Biochemist: The target is the nucleoid-associated protein KY440_08315 from Actinomycetota, possibly just one domain of it: MQQLMKQAQKMQQQLAQAQEQLAATEVSGTAGGGLVTATVTGSGEVLAVKIDPKAVDPDDVESLEDLVVAAIRDAASNAQELQQTTMGPLAGGLGGLGLPGM

The starting design is a 70-residue minibinder: MSLAELYRMIYPYLDDDDKEQFRSLLEKNGFEDFGFAAKGDRRAARGLRNIWIFLRMHYRRYERKQRRQQ

Folding the sequences together gives this model.
């Protein structure tokens, strides 16, 4: 009884540590061949957008808006891949304890 | 207008930096050659949108220069 509870508590700590690691990790995405770079956390929080001045045209703001969205979507996709890589081993172990195993 | 037609119209007017950016965009999205590279998977669809945005941006700049008649 006591050893099973200690195992469950340790797995919960490992899960919390993995989620904290994701929130502390930076992931990037790009659009326009590098004209716009977006940086997000592994948990998906947007941290920064860097825009090359060559992408800036006051007479065509729409293209810049589209590049920014595309860069953020690329970064978000990469963060999802990181989440799957980081959480996959833990989800498999926790799935043996009755958590959803995909 | 197809993406291949837009590419052929705009490519000669891209400078060397713009051409390198376009090449990088193709490589990132798994295209070997823009005119013949379209694939039917979901990664290709996102890549085509990125290519479209890039080419449209340069087309609008080119068209504006022609209207200035300079």
């Amino acid at each position: 009884m006591q050893q099973l509870m200690k195992q469950a508590q340790k797995m919960q700590q490992q899960l919390a540590q993995a989620q904290e690691q994701l929130a502390a990790t930076e992931v990037s995405g790009t659009a326009g061949g590098g004209l716009v770079t977006a940086t997000v956390t592994g948990s998906g929080e947007v941290l920064a957008v860097k825009i090359d001045p060559k992408a800036v045209d006051p007479d065509d703001v729409e293209s810049l808006e589209d590049l920014v969205v595309a860069a953020i979507r690329d970064a978000a996709s990469n963060a999802q891949e990181l989440q799957q890589t980081t959480m996959g081993p833990l989800a498999g172990g926790l799935g043996g304890l009755g958590l959803p195993g995909m | 207008m197809s993406l291949a037609e837009l590419y052929r119209m705009i490519y000669p007017y891209l400078d060397d930096d713009d051409k390198e950016q376009f090449r990088s965009l193709l490589e990132k999205n798994g295209f070997e050659d823009f005119g013949f590279a379209a694939k039917g998977d979901r990664r290709a669809a996102r890549g085509l949108r990125n290519i479209w945005i890039f080419l449209r941006m340069h087309y609008r700049r080119y068209e504006r220069k022609q209207r200035r008649q300079q």

How does it sit?

Structural biologist: All structures and outcomes here are computed, not measured. On the binder's fourth helix, R56, R60, R61 and R64 form salt bridges with an acidic stretch of the target: D57, D59, D60, E62 and D66. Binder I53, F54 and M57 pack against target G32, L35, S63, D66 and L67. From the second helix, D18 pairs with target K54, Q21 rests on L35, and K28 reaches T30 and D74.

Biochemist: Is R60V likely to gain or lose affinity?

Structural biologist: Likely to lose it. Binder R60 lies against target D60 and forms salt bridges with D60 and E62. Valine is short and uncharged, which probably explains why the candidate has no reliable pose.

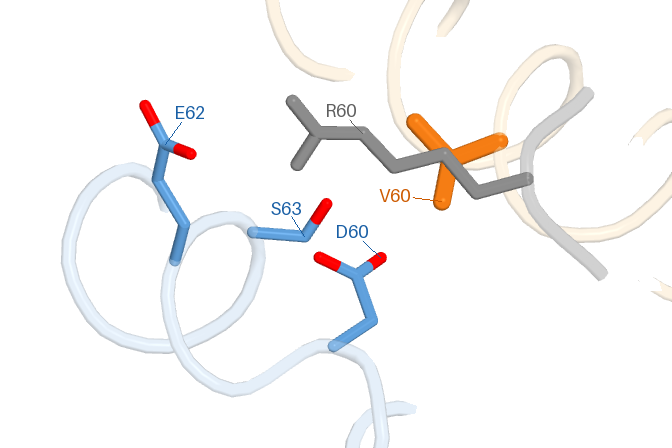
R60V near target D60, E62 and S63, with the old side chain gray, the new one orange and target residues blue. Only one of the repeated predictions is pictured each time, with dashes for its possible hydrogen bonds; the text goes by what most predictions agree on, which may be fewer bonds.

Biochemist: Does D18Y with K28R make a stronger or weaker binder?

Structural biologist: Weaker, by prediction. Binder D18 pairs with target K54, while K28 hydrogen-bonds to T30 and pairs with D74. Tyrosine removes a charge and arginine changes the tip's geometry, but the new placement is uncertain and neither can be singled out.

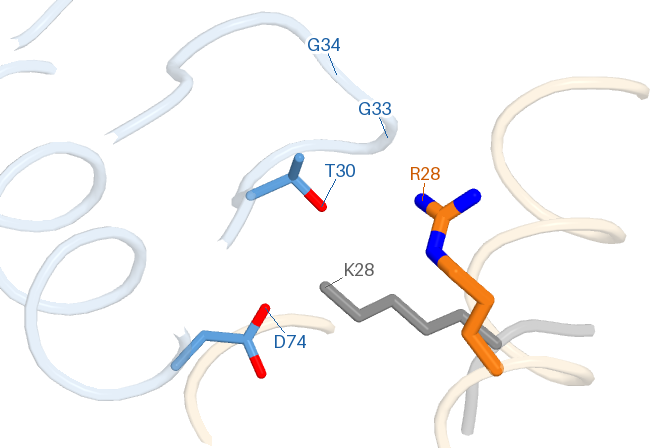
K28R near target T30, G33, G34 and D74.

Biochemist: Would you keep or drop Q21N with F36A?

Structural biologist: Keep them; predicted binding improves, making this the best design so far. The shorter N21 packs on target G33 instead of L35. Binder F54 picks up L35, S24 meets G33, and R68 pairs with D59. Position 36, in the third helix, has no lasting target contact either way. The fit may be closer, though the credit belongs to the pair.

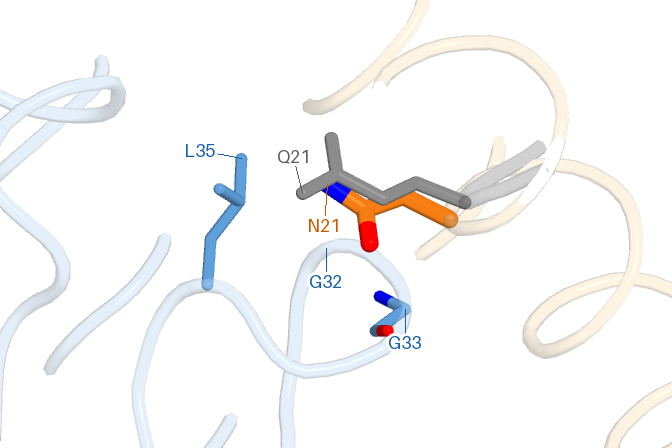
Q21N near target G32, G33 and L35.

Biochemist: Tell me whether adding L25M and N50D gains or loses affinity.

Structural biologist: It gains predicted affinity, and both carry forward. M25 covers target G32 and G33 as leucine does. In the fourth helix, N50 only grazes T30 and A31, whereas D50 packs on A31 and hydrogen-bonds to the G32 backbone. Binder S24 loses its G33 contact. The new hydrogen bond may help, but its effect isn't isolated.

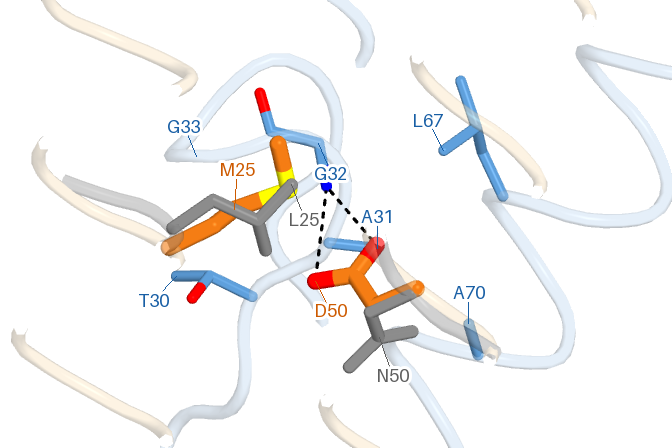
N50D and L25M near target T30, A31, G32 and G33.

Biochemist: Your verdict on R56P: tighter, looser or the same?

Structural biologist: Much looser in the prediction, with no dependable pose. Binder R56 pairs with target E62 and D66. Proline removes that charge and probably disrupts the helix carrying much of the interface.

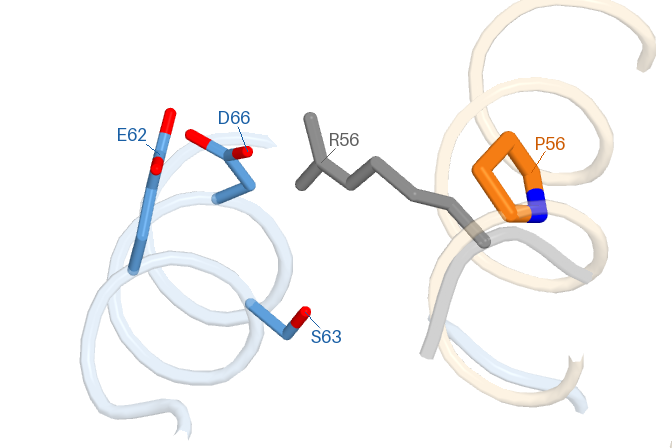
R56P near target E62, S63 and D66.

Biochemist: How do you assess R64H for affinity?

Structural biologist: Likely to lose some. Binder R64 forms salt bridges with target D57 and D59, while histidine, shorter and mostly neutral, makes no stable contact. The links from binder R43 to target E81 and from R56 to E62 also disappear.

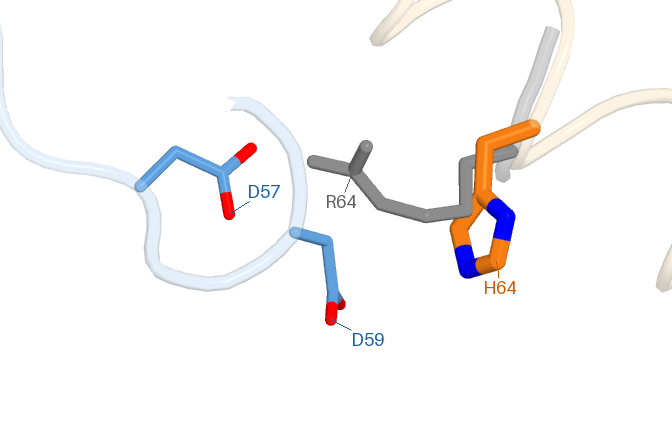
R64H near target D57 and D59.

Biochemist: Is N21E with R64K stronger or weaker than the best design so far?

Structural biologist: Predicted to be far weaker. E21 still packs on target G33, and K64 keeps arginine's contacts with D57 and D59, so the local contacts don't explain it. Elsewhere, binder D15 loses target K54, R43 loses E81, and F54 loses L35. Either substitution could be responsible.

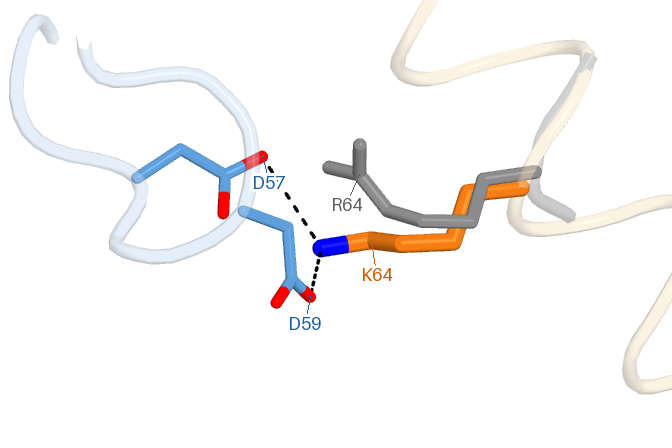
R64K near target D57 and D59.

Biochemist: Keep or drop M57S?

Structural biologist: Drop it; predicted binding suffers badly. Binder M57 packs against target S63, while serine barely reaches D60 and S63. The R43 and R56 salt bridges to target E81 and E62 go too. I infer that this spot needs a sizeable nonpolar side chain.

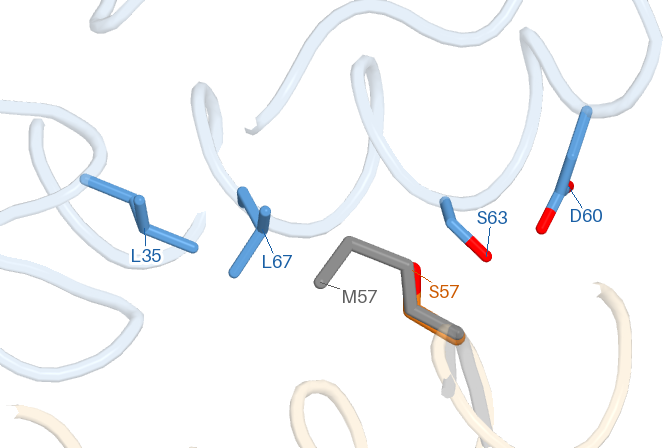
M57S near target L35, D60, S63 and L67.

Biochemist: Does M25Y with R60D gain or lose affinity?

Structural biologist: It loses a great deal computationally, and no convincing pose emerges. Binder R60 pairs with target D60 and E62 and hydrogen-bonds to S63; aspartate would face like charges there. That fits the valine result, although tyrosine could also crowd target G32 and G33, where M25 sits.

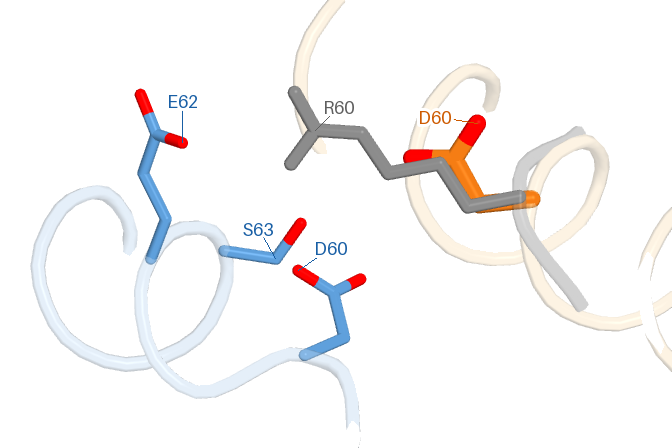
R60D near target D60, E62 and S63.

Biochemist: Tighter, looser or the same with N21L and F54L?

Structural biologist: Modelled as much looser. L21 retains the contact with target G33, but L54 only brushes G32 and L35, where phenylalanine packs. Binder K28 loses its T30 hydrogen bond and D74 salt bridge, and R46 loses its hydrogen bond to S77. The broad ring may brace this region, though N21L could contribute to the loss.

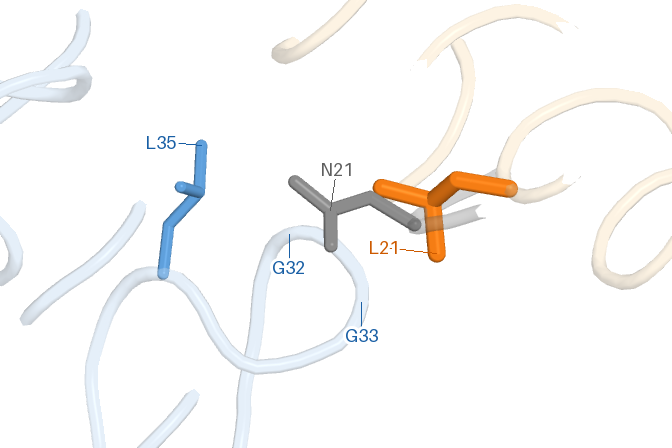
N21L near target G32, G33 and L35.

Biochemist: Is D18H with R43S likely to gain or lose affinity?

Structural biologist: Likely neither; affinity probably holds, and the best design so far stays. H18 packs against target K54 without a salt bridge, while S43, in the fourth helix, gives up E81. Binder D17 replaces D15 as a partner for K54, N21 gains a hydrogen bond to the G33 backbone, and R56 loses E62. These exchanges may roughly cancel.

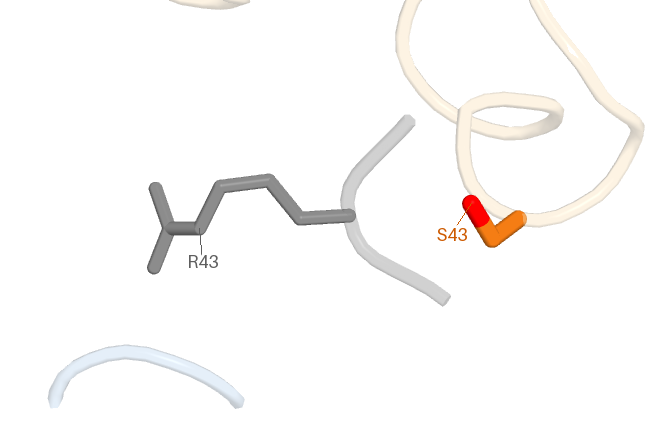
R43S, with the old binder laid onto the new pose and no target residue close enough to draw.

Biochemist: Is M57K with R64V stronger or weaker?

Structural biologist: Far weaker by prediction, and its placement is unreliable. Lysine puts a charge where methionine packs on target S63, and valine cannot replace arginine's salt bridges to D57 and D59. Either could be costly.

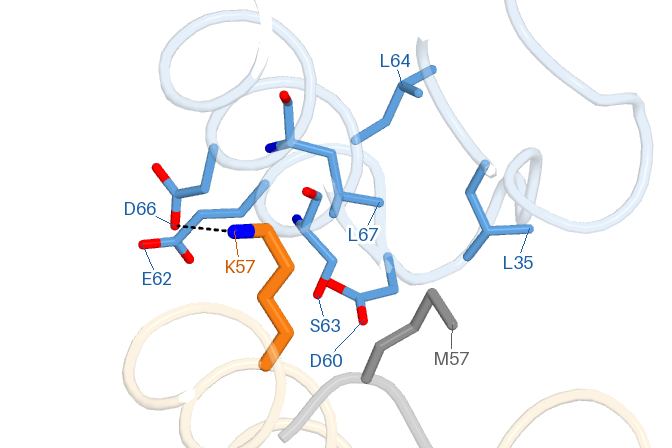
M57K near target L35, D60, S63 and L67.

Biochemist: Would you keep R43A with R64E?

Structural biologist: Drop them; computed binding falls sharply. Neither new residue holds a target contact, so the links to E81, D57 and D59 vanish, as does binder R56's to E62. Since losing R43 is tolerated alongside D18H, I suspect repulsion between binder E64 and the target's aspartates.

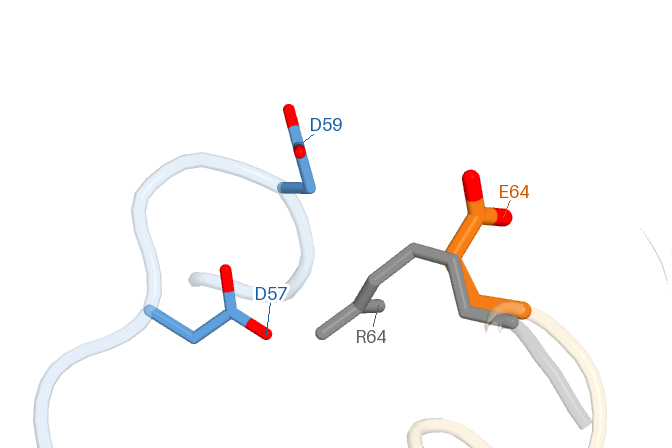
R64E near target D57 and D59.

Biochemist: Tell me whether M57R gains or loses affinity.

Structural biologist: It loses heavily in the prediction, leaving no trustworthy pose. Despite the acidic target residues nearby, arginine doesn't stand in for methionine against S63. Together with serine and lysine, this suggests the position needs nonpolar packing, and length alone is insufficient.

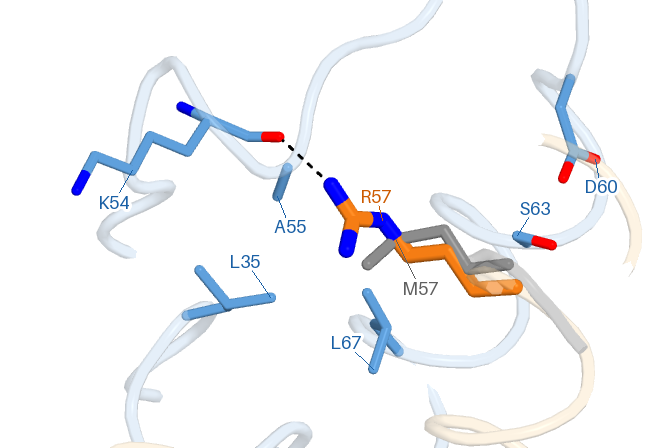
M57R near target L35, D60, S63 and L67.

Biochemist: And the verdict on D18R with M25F?

Structural biologist: Much looser, as modelled, with no settled pose. R18 would turn the attraction to target K54 into repulsion, and phenylalanine may be too rigid for M25's place on G32 and G33. Both aromatics at 25 come with a second substitution, so their role remains uncertain.

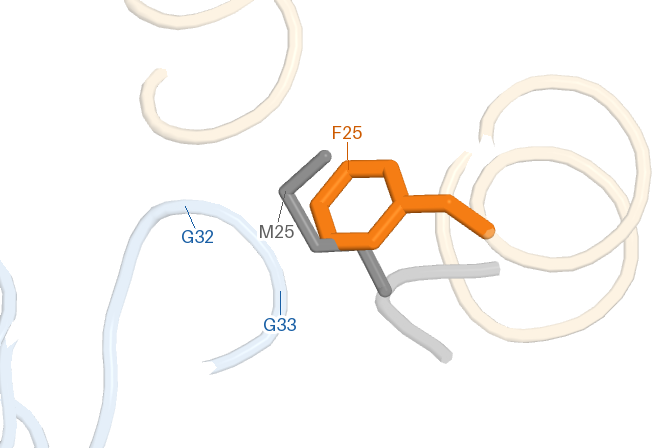
M25F near target G32 and G33.

Biochemist: How do you assess K19R?

Structural biologist: Likely to gain affinity, so it carries forward. Neither lysine nor arginine at this second-helix position touches the target consistently, so the contacts don't explain the gain.

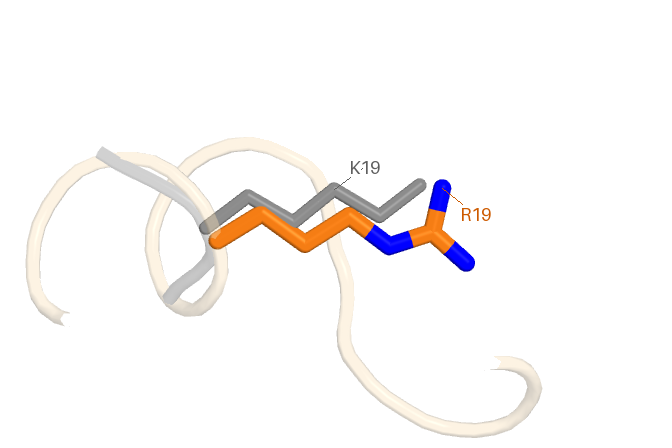
K19R, with no target residue close enough to draw.

Biochemist: Which design is best overall?

Structural biologist: That last candidate, combining K19R, Q21N, L25M, F36A and N50D. Its modelled interface is confident, and it is predicted to bind far better than the start: MSLAELYRMIYPYLDDDDRENFRSMLEKNGFEDFGAAAKGDRRAARGLRDIWIFLRMHYRRYERKQRRQQ

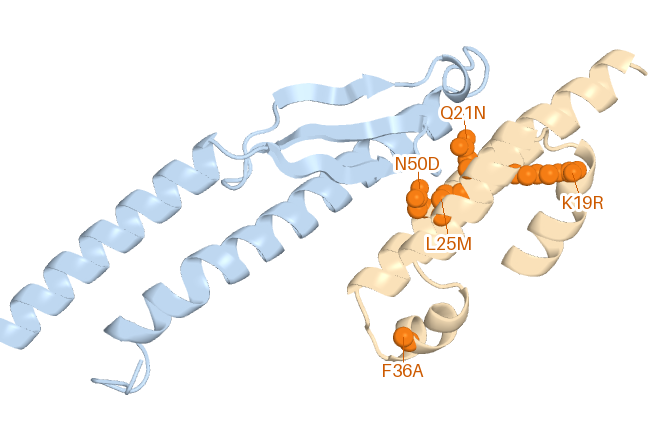
The final complex, with the target pale blue, the binder pale orange and side chains that differ from the start as orange spheres.

Biochemist: So what does this target want from a binder?

Structural biologist: The predictions favor arginines at binder positions 56, 60 and 64, facing the target's acidic stretch from D57 to D66. Beside them, they favor nonpolar packing by M57 on target L35 and S63, and probably F54 on G32 and L35. I53 and R61 also sit in the interface, but are never varied.

Around target A31 to G33, they favor N21, M25 and D50, each introduced as part of a pair. Binder K28 supplies polar contacts to target T30 and D74, and D15 and D18 pair with K54, though the D18 salt bridge appears replaceable. R19 is favored without a clear structural reason.

The predictions argue against proline at 56, short or acidic residues at 60 and 64, and small polar or positively charged residues at 57. More tentatively, they disfavor aromatics at 25, leucine or glutamate at 21, and tyrosine or arginine at 18.